The starting design is a nanobody, a single antibody domain, directed at an AsnC family transcriptional regulator from Rhodobacterales.

Target: MQCVFIQLQCEIGKTYDVAEAIVFREFHSEIYSTSGNFDLLIKAYVPDGDDIGRFVDVNLSGIDGIVRSYTTLTFKAF

Starting nanobody: QVQLVESVGGLVQPGDSLRLSCAASGPGVGRYSMAWFRQVPGKEREFVSHINRKGKSTYADSVEGRFTISRDSAKRTVYLQMNTLAPEDTAAYYCAAKRLRVDIGRIGKADESWGQGTLVTVSS

Numbering is sequential along each chain, without an antibody scheme. The binder cups a target helix running from Y16 to R25: its framework, CDR1 and CDR2 gather around target E20 and F24, while CDR3 reaches across the helix to a strand carrying target I31, Y32 and S33. All structures and outcomes here come from computational prediction, with no laboratory measurement behind them. Each variant is compared with its parent, the best design up to that point.

H50N changes a CDR2 histidine that hydrogen-bonds to target E20 and rests against E20, A21 and F24. Compared with the parent, the variant shows a large loss of predicted affinity. The model cannot place it reliably on the target. Asparagine can also hydrogen-bond, but it is shorter and has no ring, so it probably cannot fill this space in the same way.

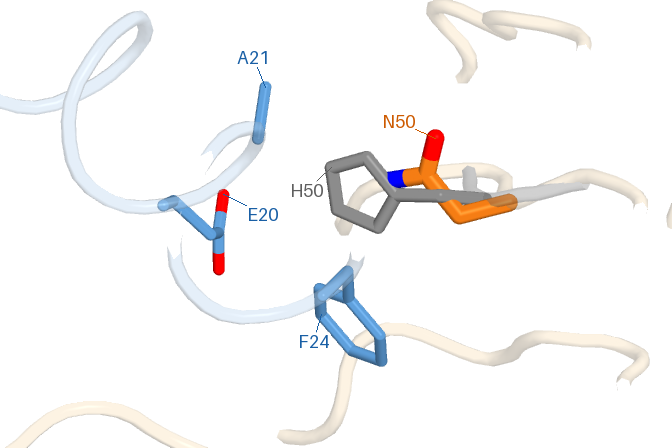
H50N beside target E20, A21 and F24, with the old side chain in gray, the new one in orange and target residues in blue. The close-ups each come from a single predicted structure, whose polar contacts are dashed; the description keeps to bonds found in a majority of the models.

Y59A trims a CDR2 tyrosine that only grazes target R25 and S61. The change is predicted to make the binder more potent, and it is carried forward. Alanine keeps just a faint contact with R25. The ring evidently contributes little to the interface, though the contacts do not explain why removing it helps.

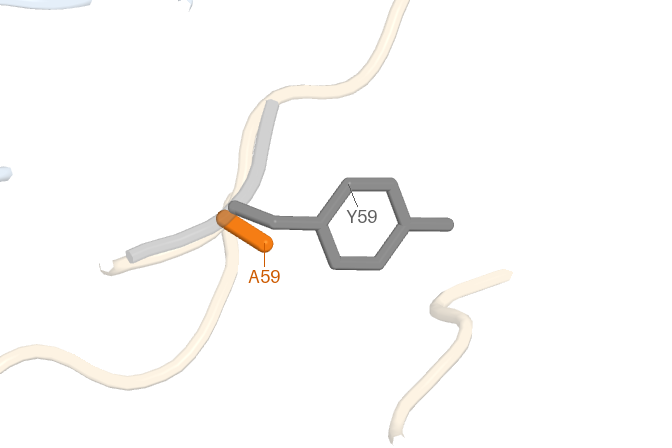
Y59A, with no target residue near enough to be drawn.

G105S adds a side chain to a CDR3 glycine whose backbone hydrogen-bonds to the backbone of target S33. This is expected to weaken the complex. Serine loses the bond and merely brushes target Y32. Glycine adopts backbone angles that other residues find costly, which may matter in this parent's loop.

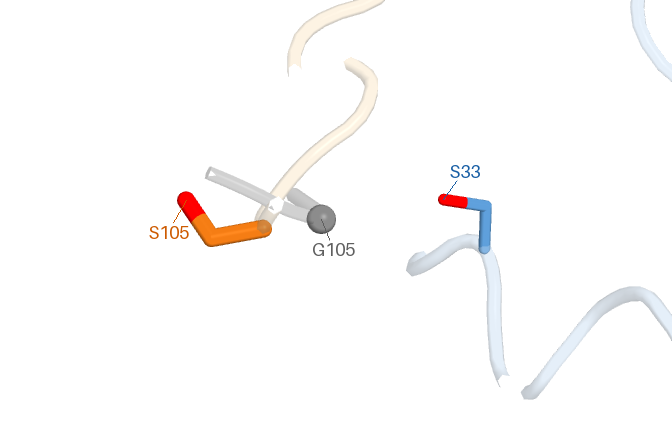
G105S near target S33.

Consider I107P, at a CDR3 isoleucine that lies against target I31 and shares a backbone hydrogen bond with it. Predicted binding worsens. Proline sits against target E30 and Y32 instead, binder G108 takes over the bond to I31, and binder R106 leaves Y32. The loop appears to slip along the strand, perhaps because proline fills the isoleucine's place poorly.

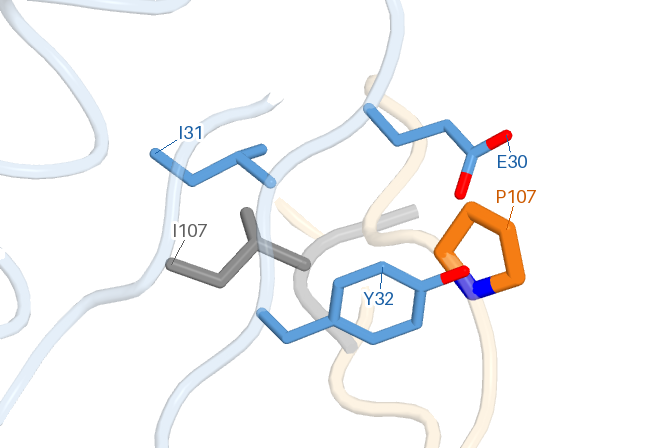
I107P with target E30, I31 and Y32, the old binder laid onto the new pose.

S33Y replaces the binder's CDR1 serine, which hydrogen-bonds to target E20 and touches F24. Relative to the parent, computed affinity falls sharply. No dependable bound arrangement emerges. The likely problem is crowding, since a tyrosine ring needs far more room against the helix than serine does.

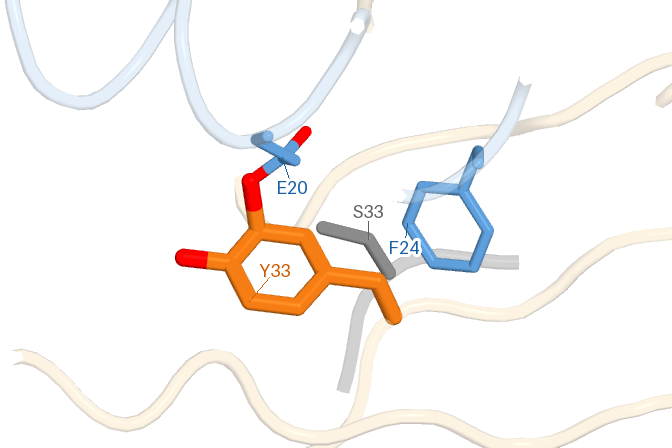
Binder S33Y near target E20 and F24.

I107R puts a long, charged side chain in place of the isoleucine that contacts and hydrogen-bonds with target I31. The prediction is a much less potent binder. Like proline, arginine ends up against target E30 and Y32, and binder R106 loses its hold on Y32. A charge probably suits the nonpolar surface around I31 badly, and the nearby acidic E30 does not compensate.

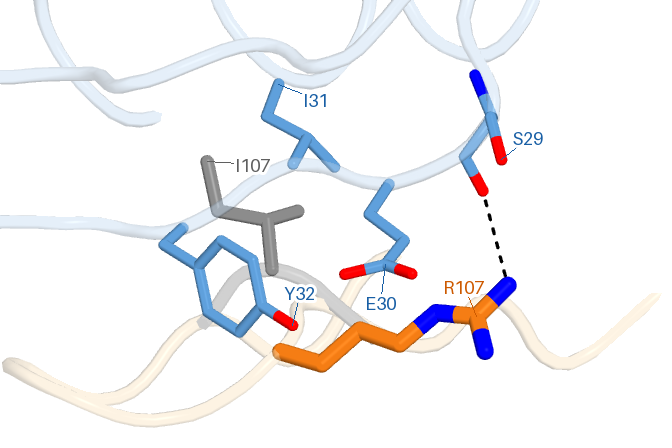
I107R with target E30, I31 and Y32, the old binder laid onto the new pose.

R106L changes the neighboring CDR3 arginine, which lies against target Y32. Expect a weaker complex. Leucine makes only glancing contact with the tyrosine. Arginine's reach and flat, charged tip suit an aromatic ring, and a shorter hydrocarbon side chain seems unable to substitute.

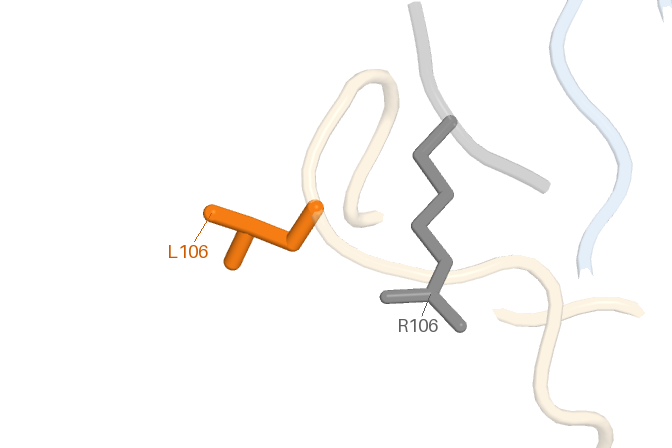
R106L, the old binder laid onto the new pose, with no target residue close enough to show.

Now take G105A, which adds only a methyl group to the glycine bonded to target S33. Binding is modelled to worsen. The backbone hydrogen bond survives, so losing that bond cannot be the whole explanation for setbacks at this position.

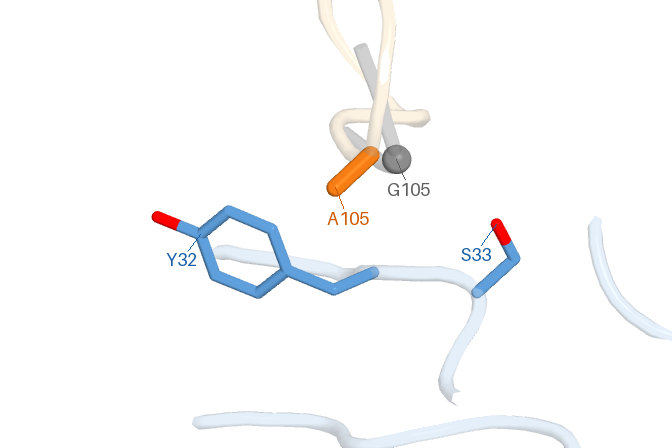
G105A beside target Y32 and S33.

G105L tries a larger hydrophobic residue at the same S33-bonded glycine. Against the parent, this variant shows a loss of predicted affinity. The backbone bond disappears, and leucine only skims target Y32 and S33, apparently finding no pocket to fill.

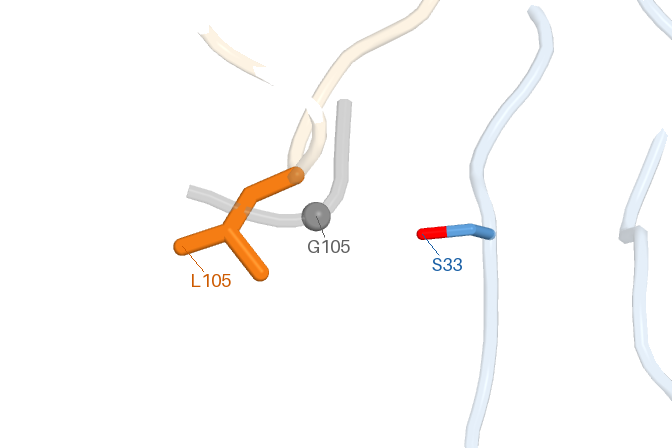
G105L near target S33.

S33G removes the binder serine's side chain, which hydrogen-bonds to target E20 and contacts F24. The model predicts a more potent binder, and S33G joins Y59A in the parent. Glycine has only slight contact with E20 and F24, and binder K56 also loses its salt bridge to target D64. Taken with S33Y, this suggests that space here is worth more than a hydrogen bond.

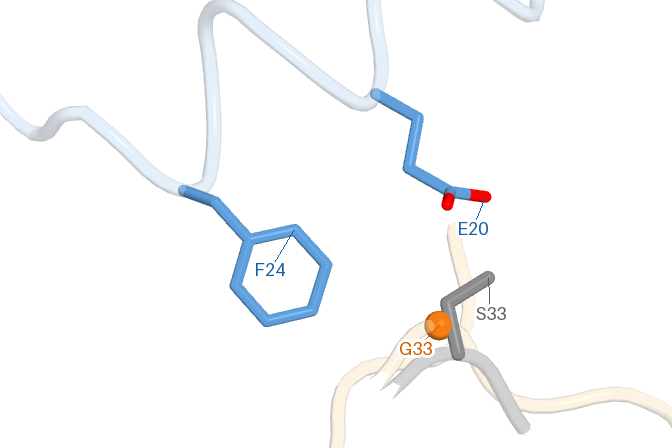
Binder S33G near target E20 and F24.

T58N alters a CDR2 threonine that hydrogen-bonds to target R25. It is expected to strengthen the complex, and the parent now carries S33G+T58N+Y59A. Asparagine also hydrogen-bonds to R25. Its amide may meet the arginine at a better distance or angle, but the contacts themselves show no difference.

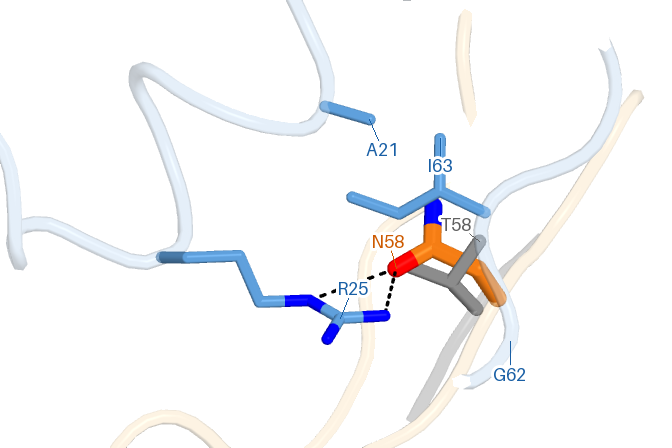
T58N among target A21, R25, G62 and I63.

Consider G105W, which puts the largest side chain on the glycine that still bonds to target S33. Predicted binding is about the same. Tryptophan only brushes target Y32 and S33. Binder I107 loses its contacts with target Y16 and A19 and its bond to I31, while binder L100 gains contact and a backbone hydrogen bond with Y16. These gains may offset the losses.

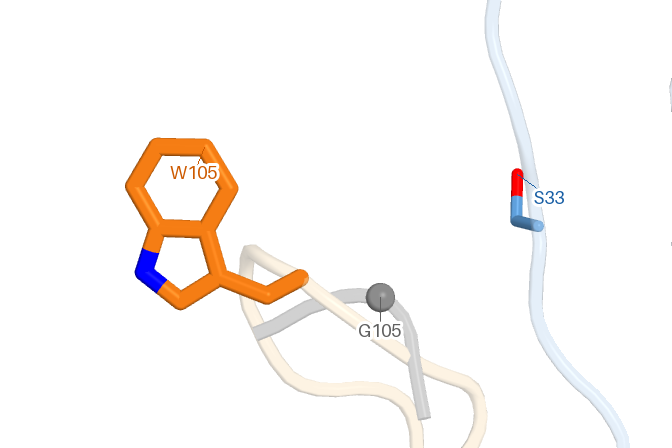
G105W near target S33.

G105Q offers a flexible polar residue in place of that glycine and its bond to target S33. Compared with the parent, computed affinity is essentially unchanged. Glutamine makes no lasting target contact, and binder I107 loses touch with target Y16, A19 and S33. Small size is therefore no strict requirement. The earlier changes at 105 were made in a different parent, which may account for the differing outcomes.

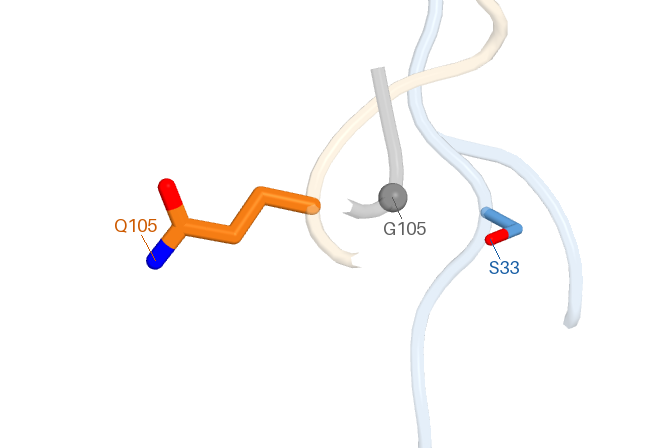
G105Q near target S33.

L100I moves the branch point of a CDR3 leucine that rests on target A19, E20 and V23. The binder is predicted to be about equally potent. Isoleucine keeps E20 and V23 but loses A19, and binder I107 leaves target Y16. This face of the helix seems to accept either hydrophobic shape.

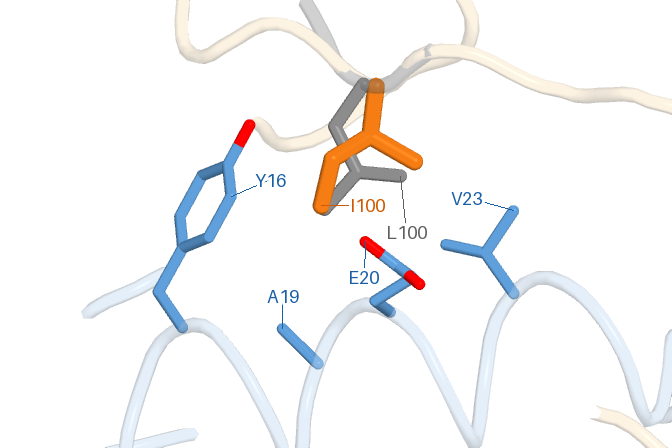
L100I among target Y16, A19, E20 and V23.

I107L is the reverse swap, at an isoleucine that in this parent touches target Y16, A19, I31 and S33 and bonds to the I31 backbone. The complex is expected to be about as strong as before. Leucine retains only the nonpolar contact with I31, and binder G105 loses its bond to target S33. Set beside proline and arginine, this suggests that a suitable hydrophobic side chain at I31 matters more than the individual backbone bonds.

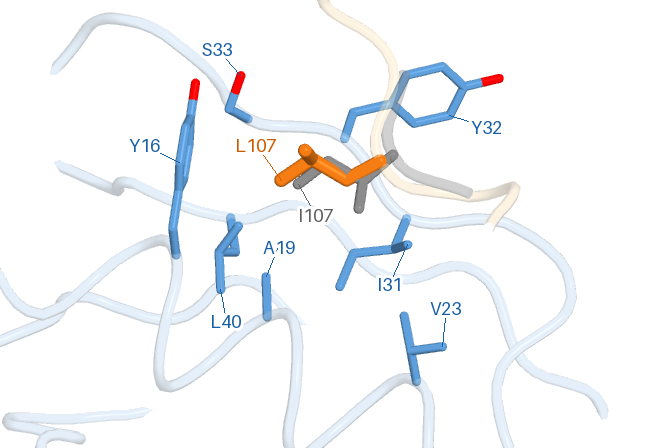
I107L among target Y16, A19, V23, I31, Y32, S33 and L40.

Next consider H50Y, which enlarges the ring that hydrogen-bonds to target E20 and contacts E20, A21 and F24. Predicted binding worsens. Tyrosine keeps all these interactions, while binder N58 gains contact with target G62 and binder V102 loses Y16. With asparagine also disfavored, the site probably prefers histidine's particular size and shape.

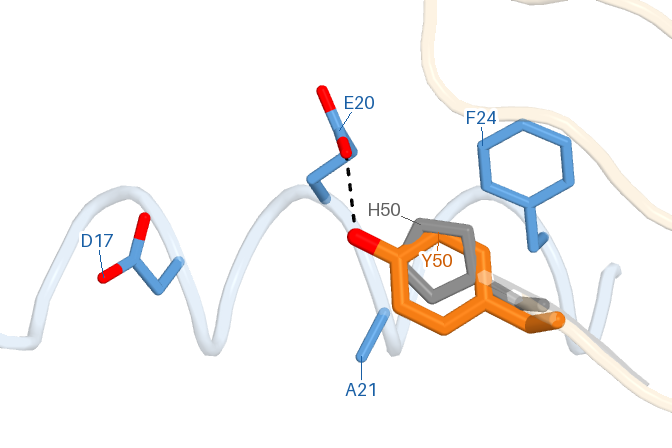
H50Y beside target D17, E20, A21 and F24.

K98V removes the charge from a CDR3 lysine that lies against target F24 and forms a salt bridge with E26. Relative to the parent, the variant shows no clear change in predicted affinity. Valine still touches F24, and binder K109 takes up a salt bridge with E26. The second lysine plausibly covers for the first.

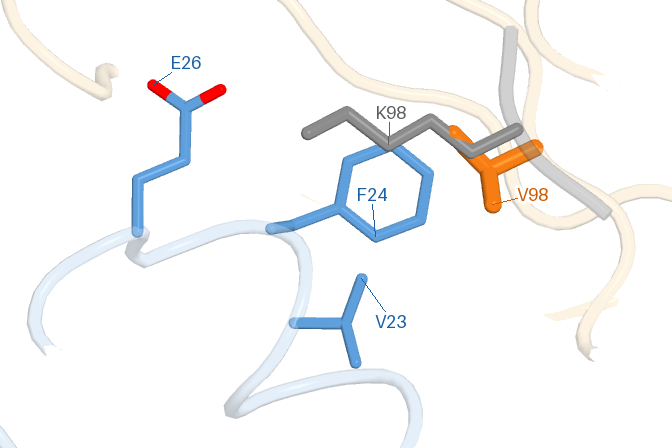
K98V beside target V23, F24 and E26.

K56M changes a CDR2 lysine that touches target D64, though no longer through a salt bridge. The model leaves the binder roughly equally potent. Methionine contacts target D17 instead, and binder K54 also settles against D17. The charge at 56 appears dispensable.

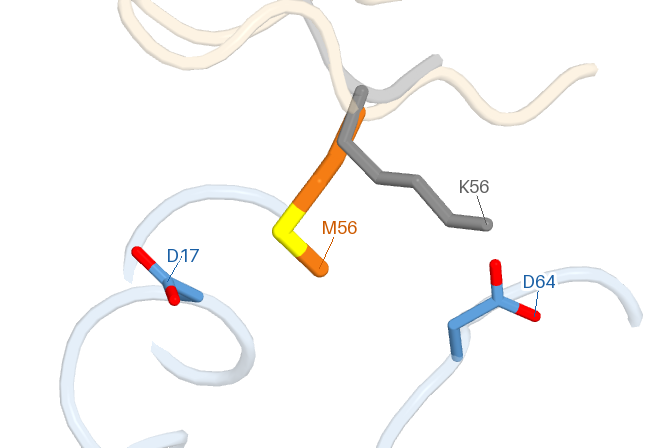
K56M with target D17 and D64.

R53E reverses the charge of a CDR2 arginine that only grazes target E20. This is expected to leave the complex about as stable. Glutamate makes no persistent target contact, and binder K56 regains its salt bridge with target D64. Position 53 is probably too peripheral for its charge to count for much.

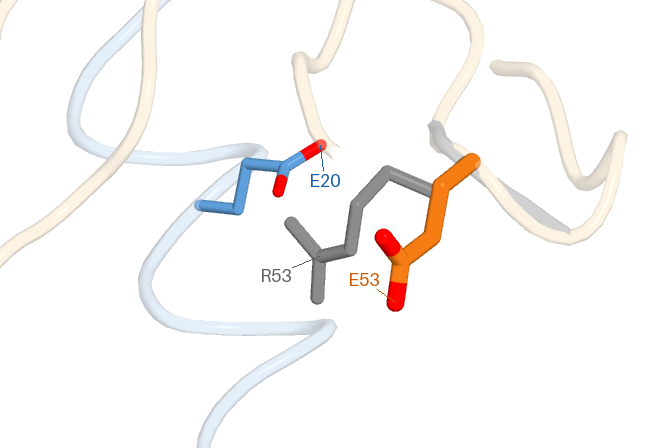
R53E near target E20.

The best design overall is S33G+T58N+Y59A. Its predicted binding is far better than that of the starting design, and its interface is modelled with confidence.

Final nanobody: QVQLVESVGGLVQPGDSLRLSCAASGPGVGRYGMAWFRQVPGKEREFVSHINRKGKSNAADSVEGRFTISRDSAKRTVYLQMNTLAPEDTAAYYCAAKRLRVDIGRIGKADESWGQGTLVTVSS

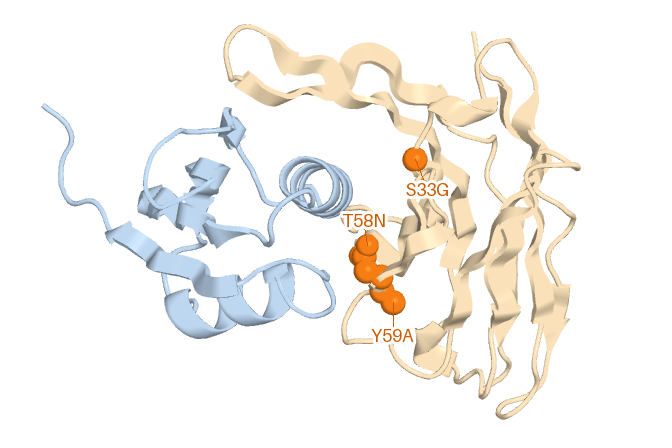
The final complex, with the target in pale blue, the binder in pale orange and side chains that differ from the start as orange spheres.

The predictions favor a binder that fits closely around target E20 and F24. Keep histidine at binder position 50 and glycine at 33, and avoid a bulky ring at 33. Binder A35, F37 and F47 complete the nonpolar surroundings of F24, although they were not varied. Near target R25, asparagine is favored as the hydrogen-bonding partner at 58, with a small alanine at 59.

In CDR3, the predictions favor isoleucine or leucine at 100, against the helix, and at 107, against target I31, with arginine at 106 against target Y32. Avoid proline or arginine at 107 and leucine at 106. Glycine remains the safest choice at 105, where replacements are neutral at best. The charges at binder 53, 56 and 98 can each be changed with little predicted effect, while the salt bridges from binder R45 to target E26 and from binder K54 to target D17 remain untested. Among the positions explored, fit appears to matter more than any single charge pair.